Engineer: A tryptophan on a helix of the target, the FAD assembly factor SdhE from Gammaproteobacteria, lies surrounded by the loops of an antibody Fv.

The target sequence is: MSEPGPRLRWQCRRGMRELDELLQGFLERGYAQLDESQRLAFERLLGTQDNLLLEYLMGRSVPKDSGTADVVAKIRHAAHS

The starting design is: VH: EVQLVESGAEVKKPGSSVKVSCKASGYTSSRYFNHWVRQAPGQGLEWMGGIVRGLEDSYYAQKFQGRVTITADESTSTAYMELSSLRSEDTAVYYCARSSFLLPFQIYVWGQGTTVTVSS VL: QSALTQPASVSGSLGQSVTISCTGTSSVFYDYDKFSWYQQHPGKAPNLMIYETPRMSGVSNRFSGSKSGNTASLTISGLQAEDEADYYCSSPYGYPLLVFGGGTKLTVL

Backbone model:
Amino acid sequence: MSEPGPRLRWQCRRGMRELDELLQGFLERGYAQLDESQRLAFERLLGTQDNLLLEYLMGRSVPKDSGTADVVAKIRHAAHS
Amino acid sequence: EVQLVESGAEVKKPGSSVKVSCKASGYTSSRYFNHWVRQAPGQGLEWMGGIVRGLEDSYYAQKFQGRVTITADESTSTAYMELSSLRSEDTAVYYCARSSFLLPFQIYVWGQGTTVTVSS
Amino acid sequence: QSALTQPASVSGSLGQSVTISCTGTSSVFYDYDKFSWYQQHPGKAPNLMIYETPRMSGVSNRFSGSKSGNTASLTISGLQAEDEADYYCSSPYGYPLLVFGGGTKLTVL
Repeated sequence: MSEPGPRLRWQCRRGMRELDELLQGFLERGYAQLDESQRLAFERLLGTQDNLLLEYLMGRSVPKDSGTADVVAKIRHAAHS
Repeated sequence: EVQLVESGAEVKKPGSSVKVSCKASGYTSSRYFNHWVRQAPGQGLEWMGGIVRGLEDSYYAQKFQGRVTITADESTSTAYMELSSLRSEDTAVYYCARSSFLLPFQIYVWGQGTTVTVSS
Repeated sequence: QSALTQPASVSGSLGQSVTISCTGTSSVFYDYDKFSWYQQHPGKAPNLMIYETPRMSGVSNRFSGSKSGNTASLTISGLQAEDEADYYCSSPYGYPLLVFGGGTKLTVL
């Protein structure tokens, strides 16, 4: 299992309360369980503009890329745990 | 406590470049966000970009993308901002400033400002 | 035009209270809650006064911040002569970018 590095922790600080809670909560509760391809998908997801990222993580929209969509589902699941 | 000390005033011709330095003194953390903010005479503050020290990732406001380069030298605790293709509208005071790694949007330390005058 | 709109000037009498507004021109600012306020005296660098509503970071308790929807407010109570300065709000504007408001000149009468 791998722990998030400082670059990733920086990228999870967006200045929106809901995003910061979801992303930092995922770093704490779910990130370590990702495999390597899922970690790359998570890093790609963090490149999403904040408004669209919030829509994904609140379940209002689903990414078209299946790897990214799977990571969104994992983040949303960790938020309910 | 940290202090940010900027390089001295510059007078430049249109079309040239300027490189302003910002040296941190005092105790400092290994990671922080160094901002660059300018202020034209009689005008407001304008965020230009910044660099995450310790990771060396640079970020730029869209208006300055392609003209500004923000770098740092870890060995001297110094950040740099270089603005190219200068024009008279670039006449301003250029501030370096700092926020912590954990609170990136809270700018708690500012340099004294560097006056850059662009004239022929 | 700045993406954060402030009145160009406000005024108040010694001992009174004033409020300076800062409104995002786009709905994107509705969800950001890391607003900050900076004071700048002539010829000086800006100085951080308020980070986030309802927090004071070592600044006089006469200064307070709040936010409702797309609008942040800075309230200064018990106005003093040295409060006469320019005031700027700031907000995140798409990770990790920032924007500043256009600034408000406070005149103490």

How is that tryptophan held?

Analyst: Target Trp10 lies against HC Phe33, Val52, Phe101 and Pro104 and LC Tyr95 and Pro96, and hydrogen-bonds to HC Tyr59 and LC Tyr95. HC and LC mark the binder's heavy and light chains, unmarked residues are the target's, and numbering is sequential along each chain. All structures and outcomes here are computed, not measured.

Engineer: What does LC Tyr32→Phe do in CDR-L1?

Analyst: It is computed to be unfavorable. The tyrosine rests on Gly15 and Met16 and hydrogen-bonds to Asp50. Phenylalanine keeps the ring but lacks the hydroxyl, so it may leave Asp50 short of a partner, though the mutant has no reliable pose to confirm this.

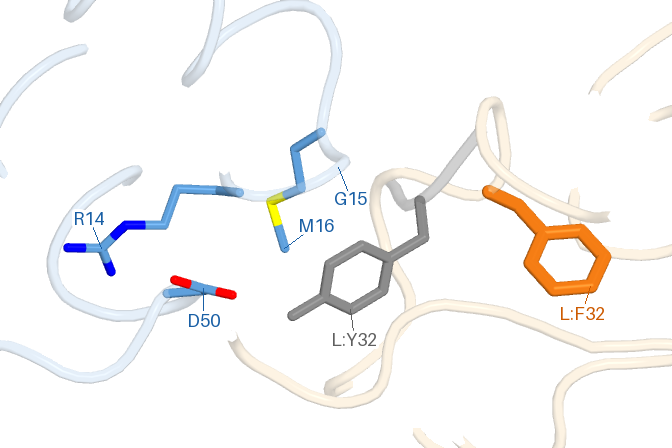
LC Tyr32→Phe is overlaid on the earlier pose, with the old side chain gray, the new one orange, and target Arg14, Gly15, Met16 and Asp50 blue. These views use one predicted model apiece and draw its polar contacts as dashes; only those that persist from model to model count as bonds in the text.

Engineer: And HC Pro104→Phe, in CDR-H3?

Analyst: The predicted effect is negative. Proline sits against Trp10 and restricts the loop's backbone. A large ring could crowd the tryptophan or alter the loop, but its placement is uncertain.

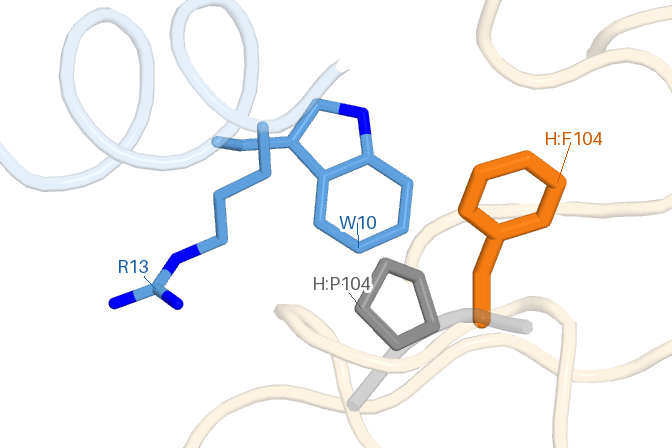
HC Pro104→Phe is laid onto the earlier pose beside target Trp10 and Arg13.

Engineer: Suppose HC Phe105→Tyr, LC Asp33→Ser and LC Tyr95→Arg come together.

Analyst: That mutant is computed to be unfavorable. Originally, HC Phe105 covers Arg14 and Gly15, LC Asp33 meets Gly15 and Arg17, and LC Tyr95 in CDR-L3 lies against Trp10, Gln11 and Arg14. An arginine beside Arg14 might be repelled, but there is no dependable structure, and no single mutation can be blamed.

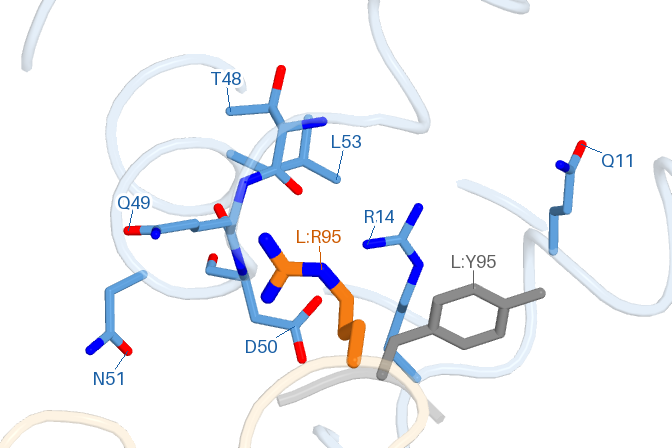
LC Tyr95→Arg is overlaid on the earlier pose near target Gln11, Arg14 and Asp50.

Engineer: What about LC Asp33→Thr alone?

Analyst: Its predicted effect is negative. The aspartate lies against Arg17 and forms a backbone-to-backbone hydrogen bond with Gly15. Threonine cannot be placed with confidence, but it removes a negative charge next to an arginine, which is a plausible cost.

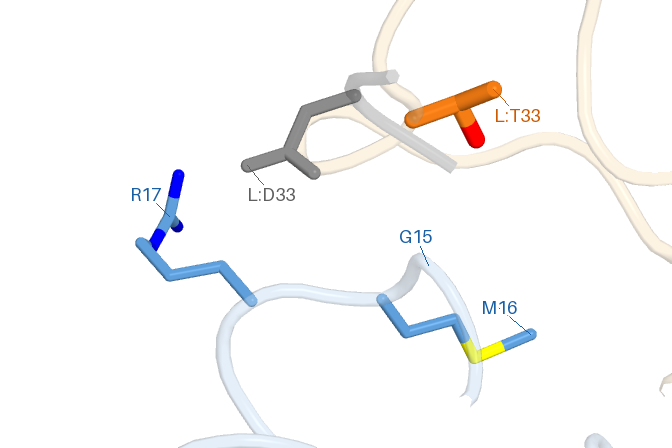
LC Asp33→Thr appears on the earlier pose with target Gly15, Met16 and Arg17.

Engineer: How does LC Tyr32→Leu fare?

Analyst: It is computed to be unfavorable, and its pose is unresolved. Like phenylalanine, leucine offers a nonpolar surface to Gly15 and Met16 and nothing to Asp50. Both results suggest that hydrophobic bulk alone is not enough here.

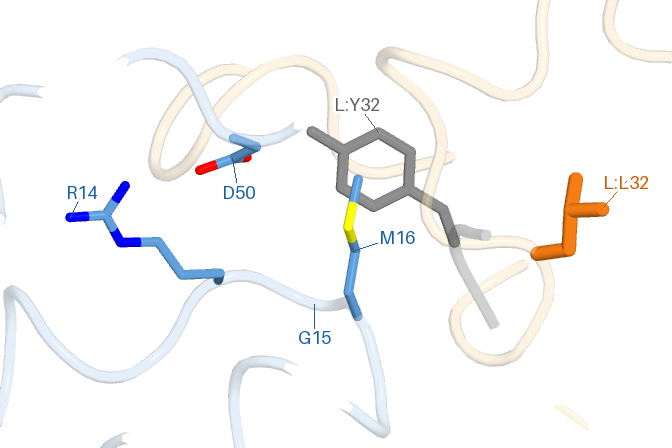
LC Tyr32→Leu is superimposed on the earlier pose by target Gly15, Met16 and Asp50.

Engineer: Take HC Tyr59→Phe with LC Val28→Trp and LC Asp33→Gln.

Analyst: Together their predicted effect is negative. HC Tyr59 loses the hydroxyl available to Trp10, LC Asp33 loses its charge beside Arg17, and LC Val28, which only grazes Asn51, becomes much bulkier. Any of these could matter, and no trustworthy pose separates them.

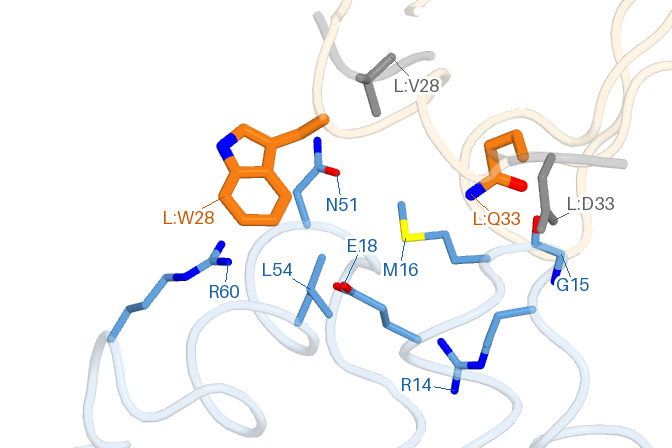
LC Asp33→Gln and LC Val28→Trp are overlaid on the earlier pose near target Gly15, Met16, Glu18 and Asn51.

Engineer: What happens with LC Tyr95→His?

Analyst: The mutation is computed to be unfavorable. Tyrosine spans Trp10, Gln11 and Arg14, with a backbone hydrogen bond to Asp50. The smaller, more polar histidine may fill that space less well, although its own contacts are uncertain.

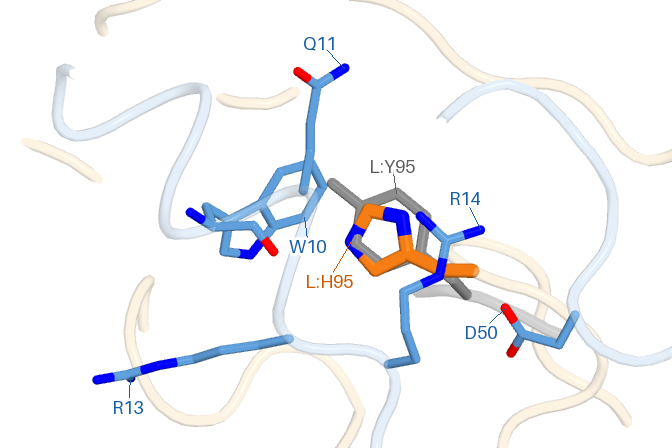
LC Tyr95→His is shown with target Trp10, Gln11, Arg13, Arg14 and Asp50.

Engineer: And HC Phe101→Leu, LC Tyr32→Phe and LC Tyr95→Val in one mutant?

Analyst: The predicted effect is negative, so the start remains the best design so far. Aromatic rings beside Trp10 give way to smaller side chains, and the hydroxyl near Asp50 goes too. No reliable pose emerges. Since LC Tyr32→Phe is unfavorable alone, the cost of the other mutations is unknown.

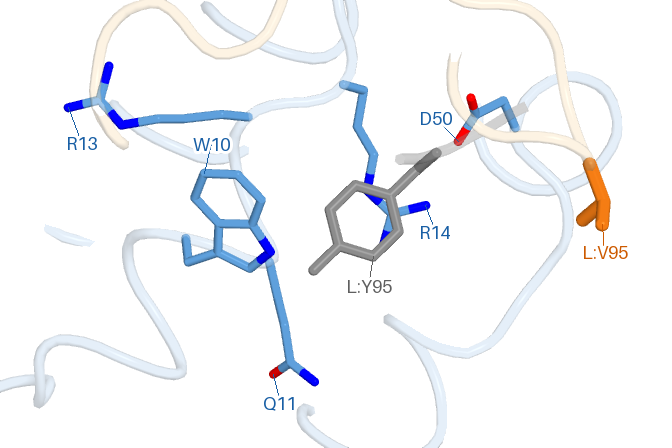
LC Tyr95→Val is laid onto the earlier pose among target Trp10, Gln11, Arg14 and Asp50.

Engineer: What does LC Asp31→Tyr do in CDR-L1?

Analyst: It is computed to be strongly favorable and is carried forward. Aspartate touches only Met16, whereas tyrosine reaches both Met16 and Leu54. An aromatic ring probably suits that nonpolar patch better than a carboxylate does. Elsewhere, HC Phe101 gains a backbone hydrogen bond to Arg13, and LC Tyr32 settles against Asp50.

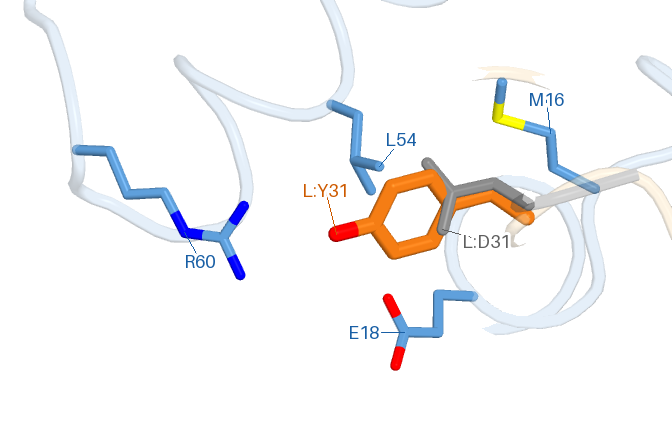
LC Asp31→Tyr is shown beside target Met16, Glu18, Leu54 and Arg60.

Engineer: On that background, what about HC Asp57→Trp in CDR-H2?

Analyst: The predicted effect is large and negative. Aspartate forms a salt bridge with Arg7, which a bulky, neutral tryptophan cannot replace. Losing that charge pair is a likely cause, though the new complex is poorly defined.

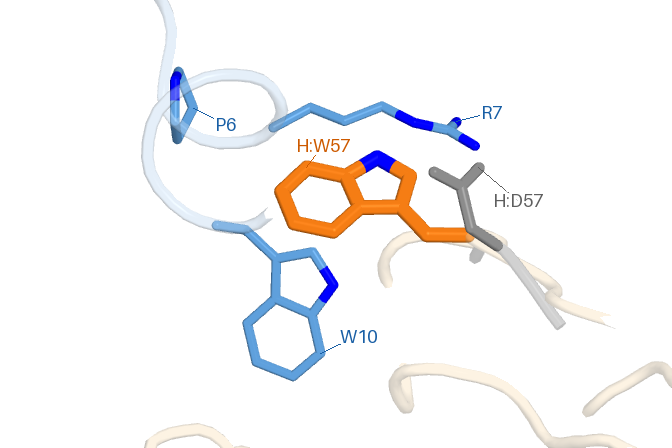
HC Asp57→Trp appears with target Pro6, Arg7 and Trp10.

Engineer: And HC Leu55→Thr, in the same loop?

Analyst: That is computed to be strongly unfavorable. In the best design so far, leucine lies across Pro6, Arg7 and Trp10, with a backbone hydrogen bond to Arg7. Threonine has no firm placement, but it is probably too short and polar to cover this face of the helix.

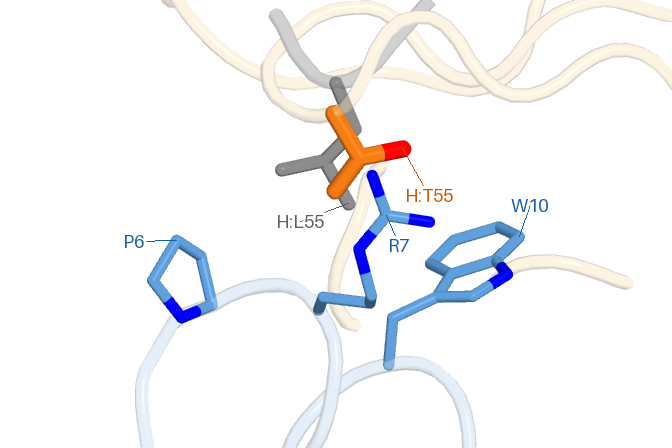
HC Leu55→Thr is drawn next to target Pro6, Arg7 and Trp10.

Engineer: How about HC Phe33→Tyr, LC Tyr31→Asp and LC Lys34→Leu together?

Analyst: Their predicted effect is strongly negative, with no credible pose. The mutant gives up the tyrosine that reaches Leu54, reversing a large gain. That might suffice to explain it, so little can be concluded about HC Phe33 against Trp10 or LC Lys34 against Gly15.

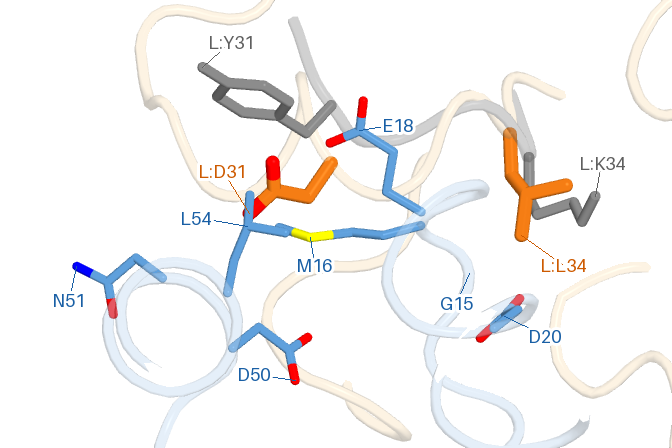
LC Tyr31→Asp and LC Lys34→Leu are overlaid on the earlier pose near target Gly15, Met16, Glu18 and Leu54.

Engineer: What comes of HC Val52→Leu in CDR-H2?

Analyst: It is computed to be favorable and joins the best design so far. Both side chains touch Trp10, so the contacts alone do not explain the gain. The longer leucine may fit the indole ring more snugly.

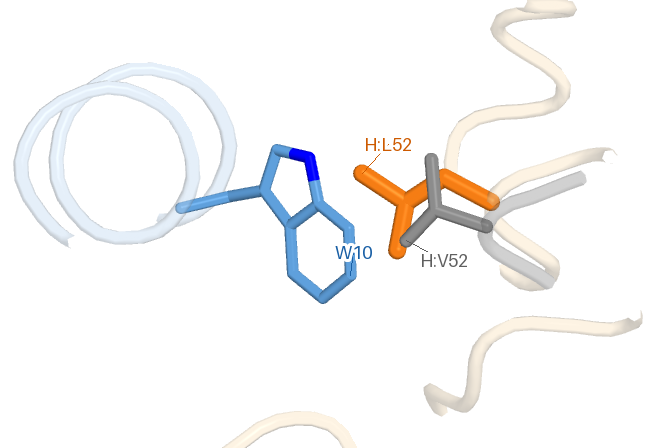
HC Val52→Leu is shown against target Trp10.

Engineer: And LC Val28→Met in CDR-L1?

Analyst: The predicted effect is positive, and the mutation is kept. Valine now only brushes Met16 and Asn51, while methionine rests against both. Its longer, flexible chain seems to close a gap at the edge of the site.

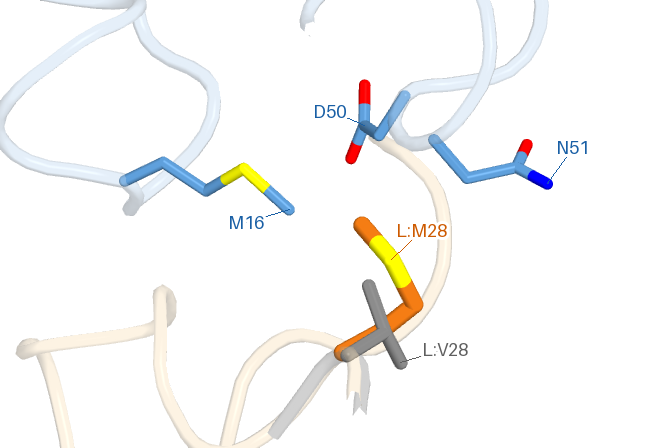
LC Val28→Met appears beside target Met16, Asp50 and Asn51.

Engineer: Consider HC Arg31→Met in CDR-H1, with LC Tyr32→Arg and LC Tyr95→Phe.

Analyst: The combination is computed to be favorable, and all three are carried forward. HC Met31 touches Pro6, as the arginine did. LC Phe95 loses the hydrogen bond to Trp10 but keeps the other contacts and adds Arg13. LC Arg32 leaves Gly15, Met16 and Asp50 for a salt bridge with Glu18, despite lying against the like-charged Arg17.

The surrounding contacts shift too. LC Tyr30 gains Met16, Glu18 and a backbone hydrogen bond with Arg17, while LC Met28 loses Met16 and Asn51, and HC Pro104 loses Arg13. LC Tyr31 now hydrogen-bonds to Asp50. That bond and the new salt bridge may explain why LC Tyr32 can be replaced here, but no mutation can take the credit alone.

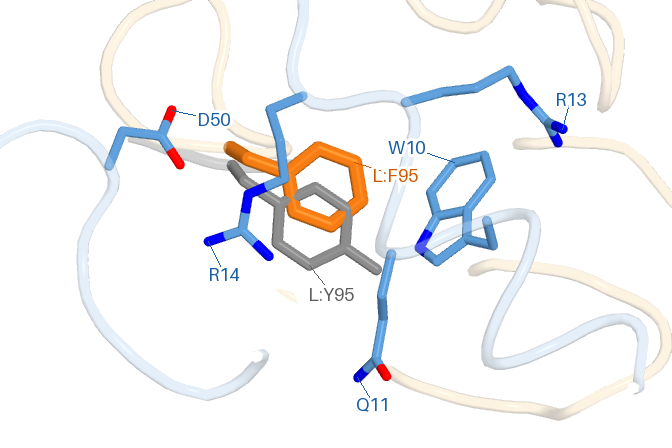
LC Tyr95→Phe is shown among target Trp10, Gln11, Arg13, Arg14 and Asp50.

Engineer: From there, what does LC Tyr31→Lys do?

Analyst: Its predicted effect is strongly negative. Lysine still touches Met16 and gains a salt bridge with Glu18, but gives up Gly15 and the hydrogen bond to Asp50. LC Tyr30 also loses its hold on Met16, Arg17 and Glu18. New contacts elsewhere, with Arg13, Arg14 and Asn51, apparently do not compensate.

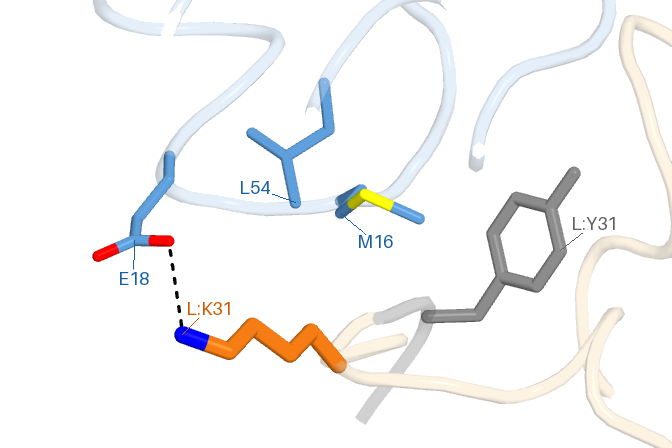
LC Tyr31→Lys is shown with target Met16, Glu18 and Leu54, the old binder laid onto the new pose.

Engineer: And LC Asp33→Gly?

Analyst: It is computed to be strongly unfavorable. In the best design so far, the aspartate forms a salt bridge with Arg17, whereas glycine scarcely reaches Gly15. LC Pro92 gains contact with Gly15, but LC Tyr30 loses Glu18 and LC Pro96 loses Trp10. As with threonine, the missing charge is a likely cause, and glycine may also loosen the loop.

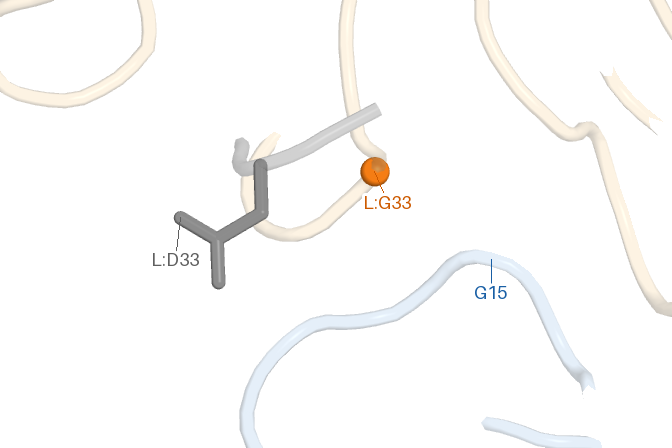
LC Asp33→Gly is shown by target Gly15, the old binder laid onto the new pose.

Engineer: Which design is best overall?

Analyst: The one carrying HC Arg31→Met and Val52→Leu with LC Val28→Met, Asp31→Tyr, Tyr32→Arg and Tyr95→Phe. Against the start, the predicted effect is large and positive, and the interface is modelled with confidence.

Its sequence is: VH: EVQLVESGAEVKKPGSSVKVSCKASGYTSSMYFNHWVRQAPGQGLEWMGGILRGLEDSYYAQKFQGRVTITADESTSTAYMELSSLRSEDTAVYYCARSSFLLPFQIYVWGQGTTVTVSS VL: QSALTQPASVSGSLGQSVTISCTGTSSMFYYRDKFSWYQQHPGKAPNLMIYETPRMSGVSNRFSGSKSGNTASLTISGLQAEDEADYYCSSPYGFPLLVFGGGTKLTVL

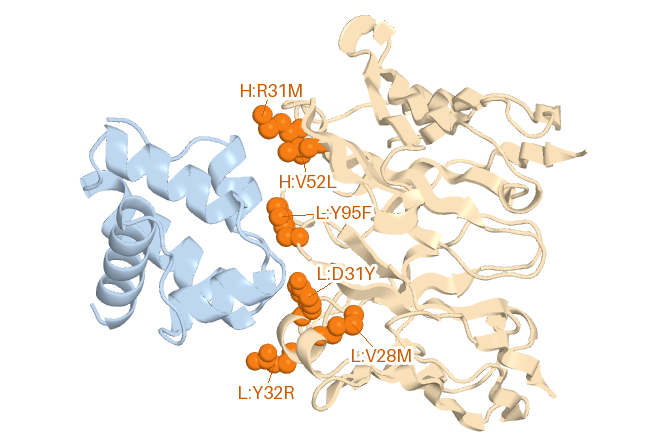
The whole final complex has the target in pale blue and the binder in pale orange, with side chains that differ from the start as orange spheres.

Engineer: So what does this target want from a binder?

Analyst: The predictions favor a close, largely nonpolar enclosure for Trp10 and its helix: leucines at HC 52 and 55, proline at HC 104 and a six-membered aromatic ring at LC 95. HC Phe33, Tyr59 and Phe101 complete it, though no mutant isolates their roles. Beside Met16, the predictions favor tyrosine at LC 31, along with a hydrogen-bond partner for Asp50. They also favor aspartates at HC 57 and LC 33, facing Arg7 and Arg17. LC 32 appears to need a side chain that makes a polar contact, either tyrosine with Asp50 or, alongside other mutations, arginine with Glu18.

They disfavor removing those aspartates, placing aspartate or lysine at LC 31, making LC 32 purely hydrophobic, putting a bulky ring at HC 104, and using smaller, more polar side chains at HC 55 or LC 95.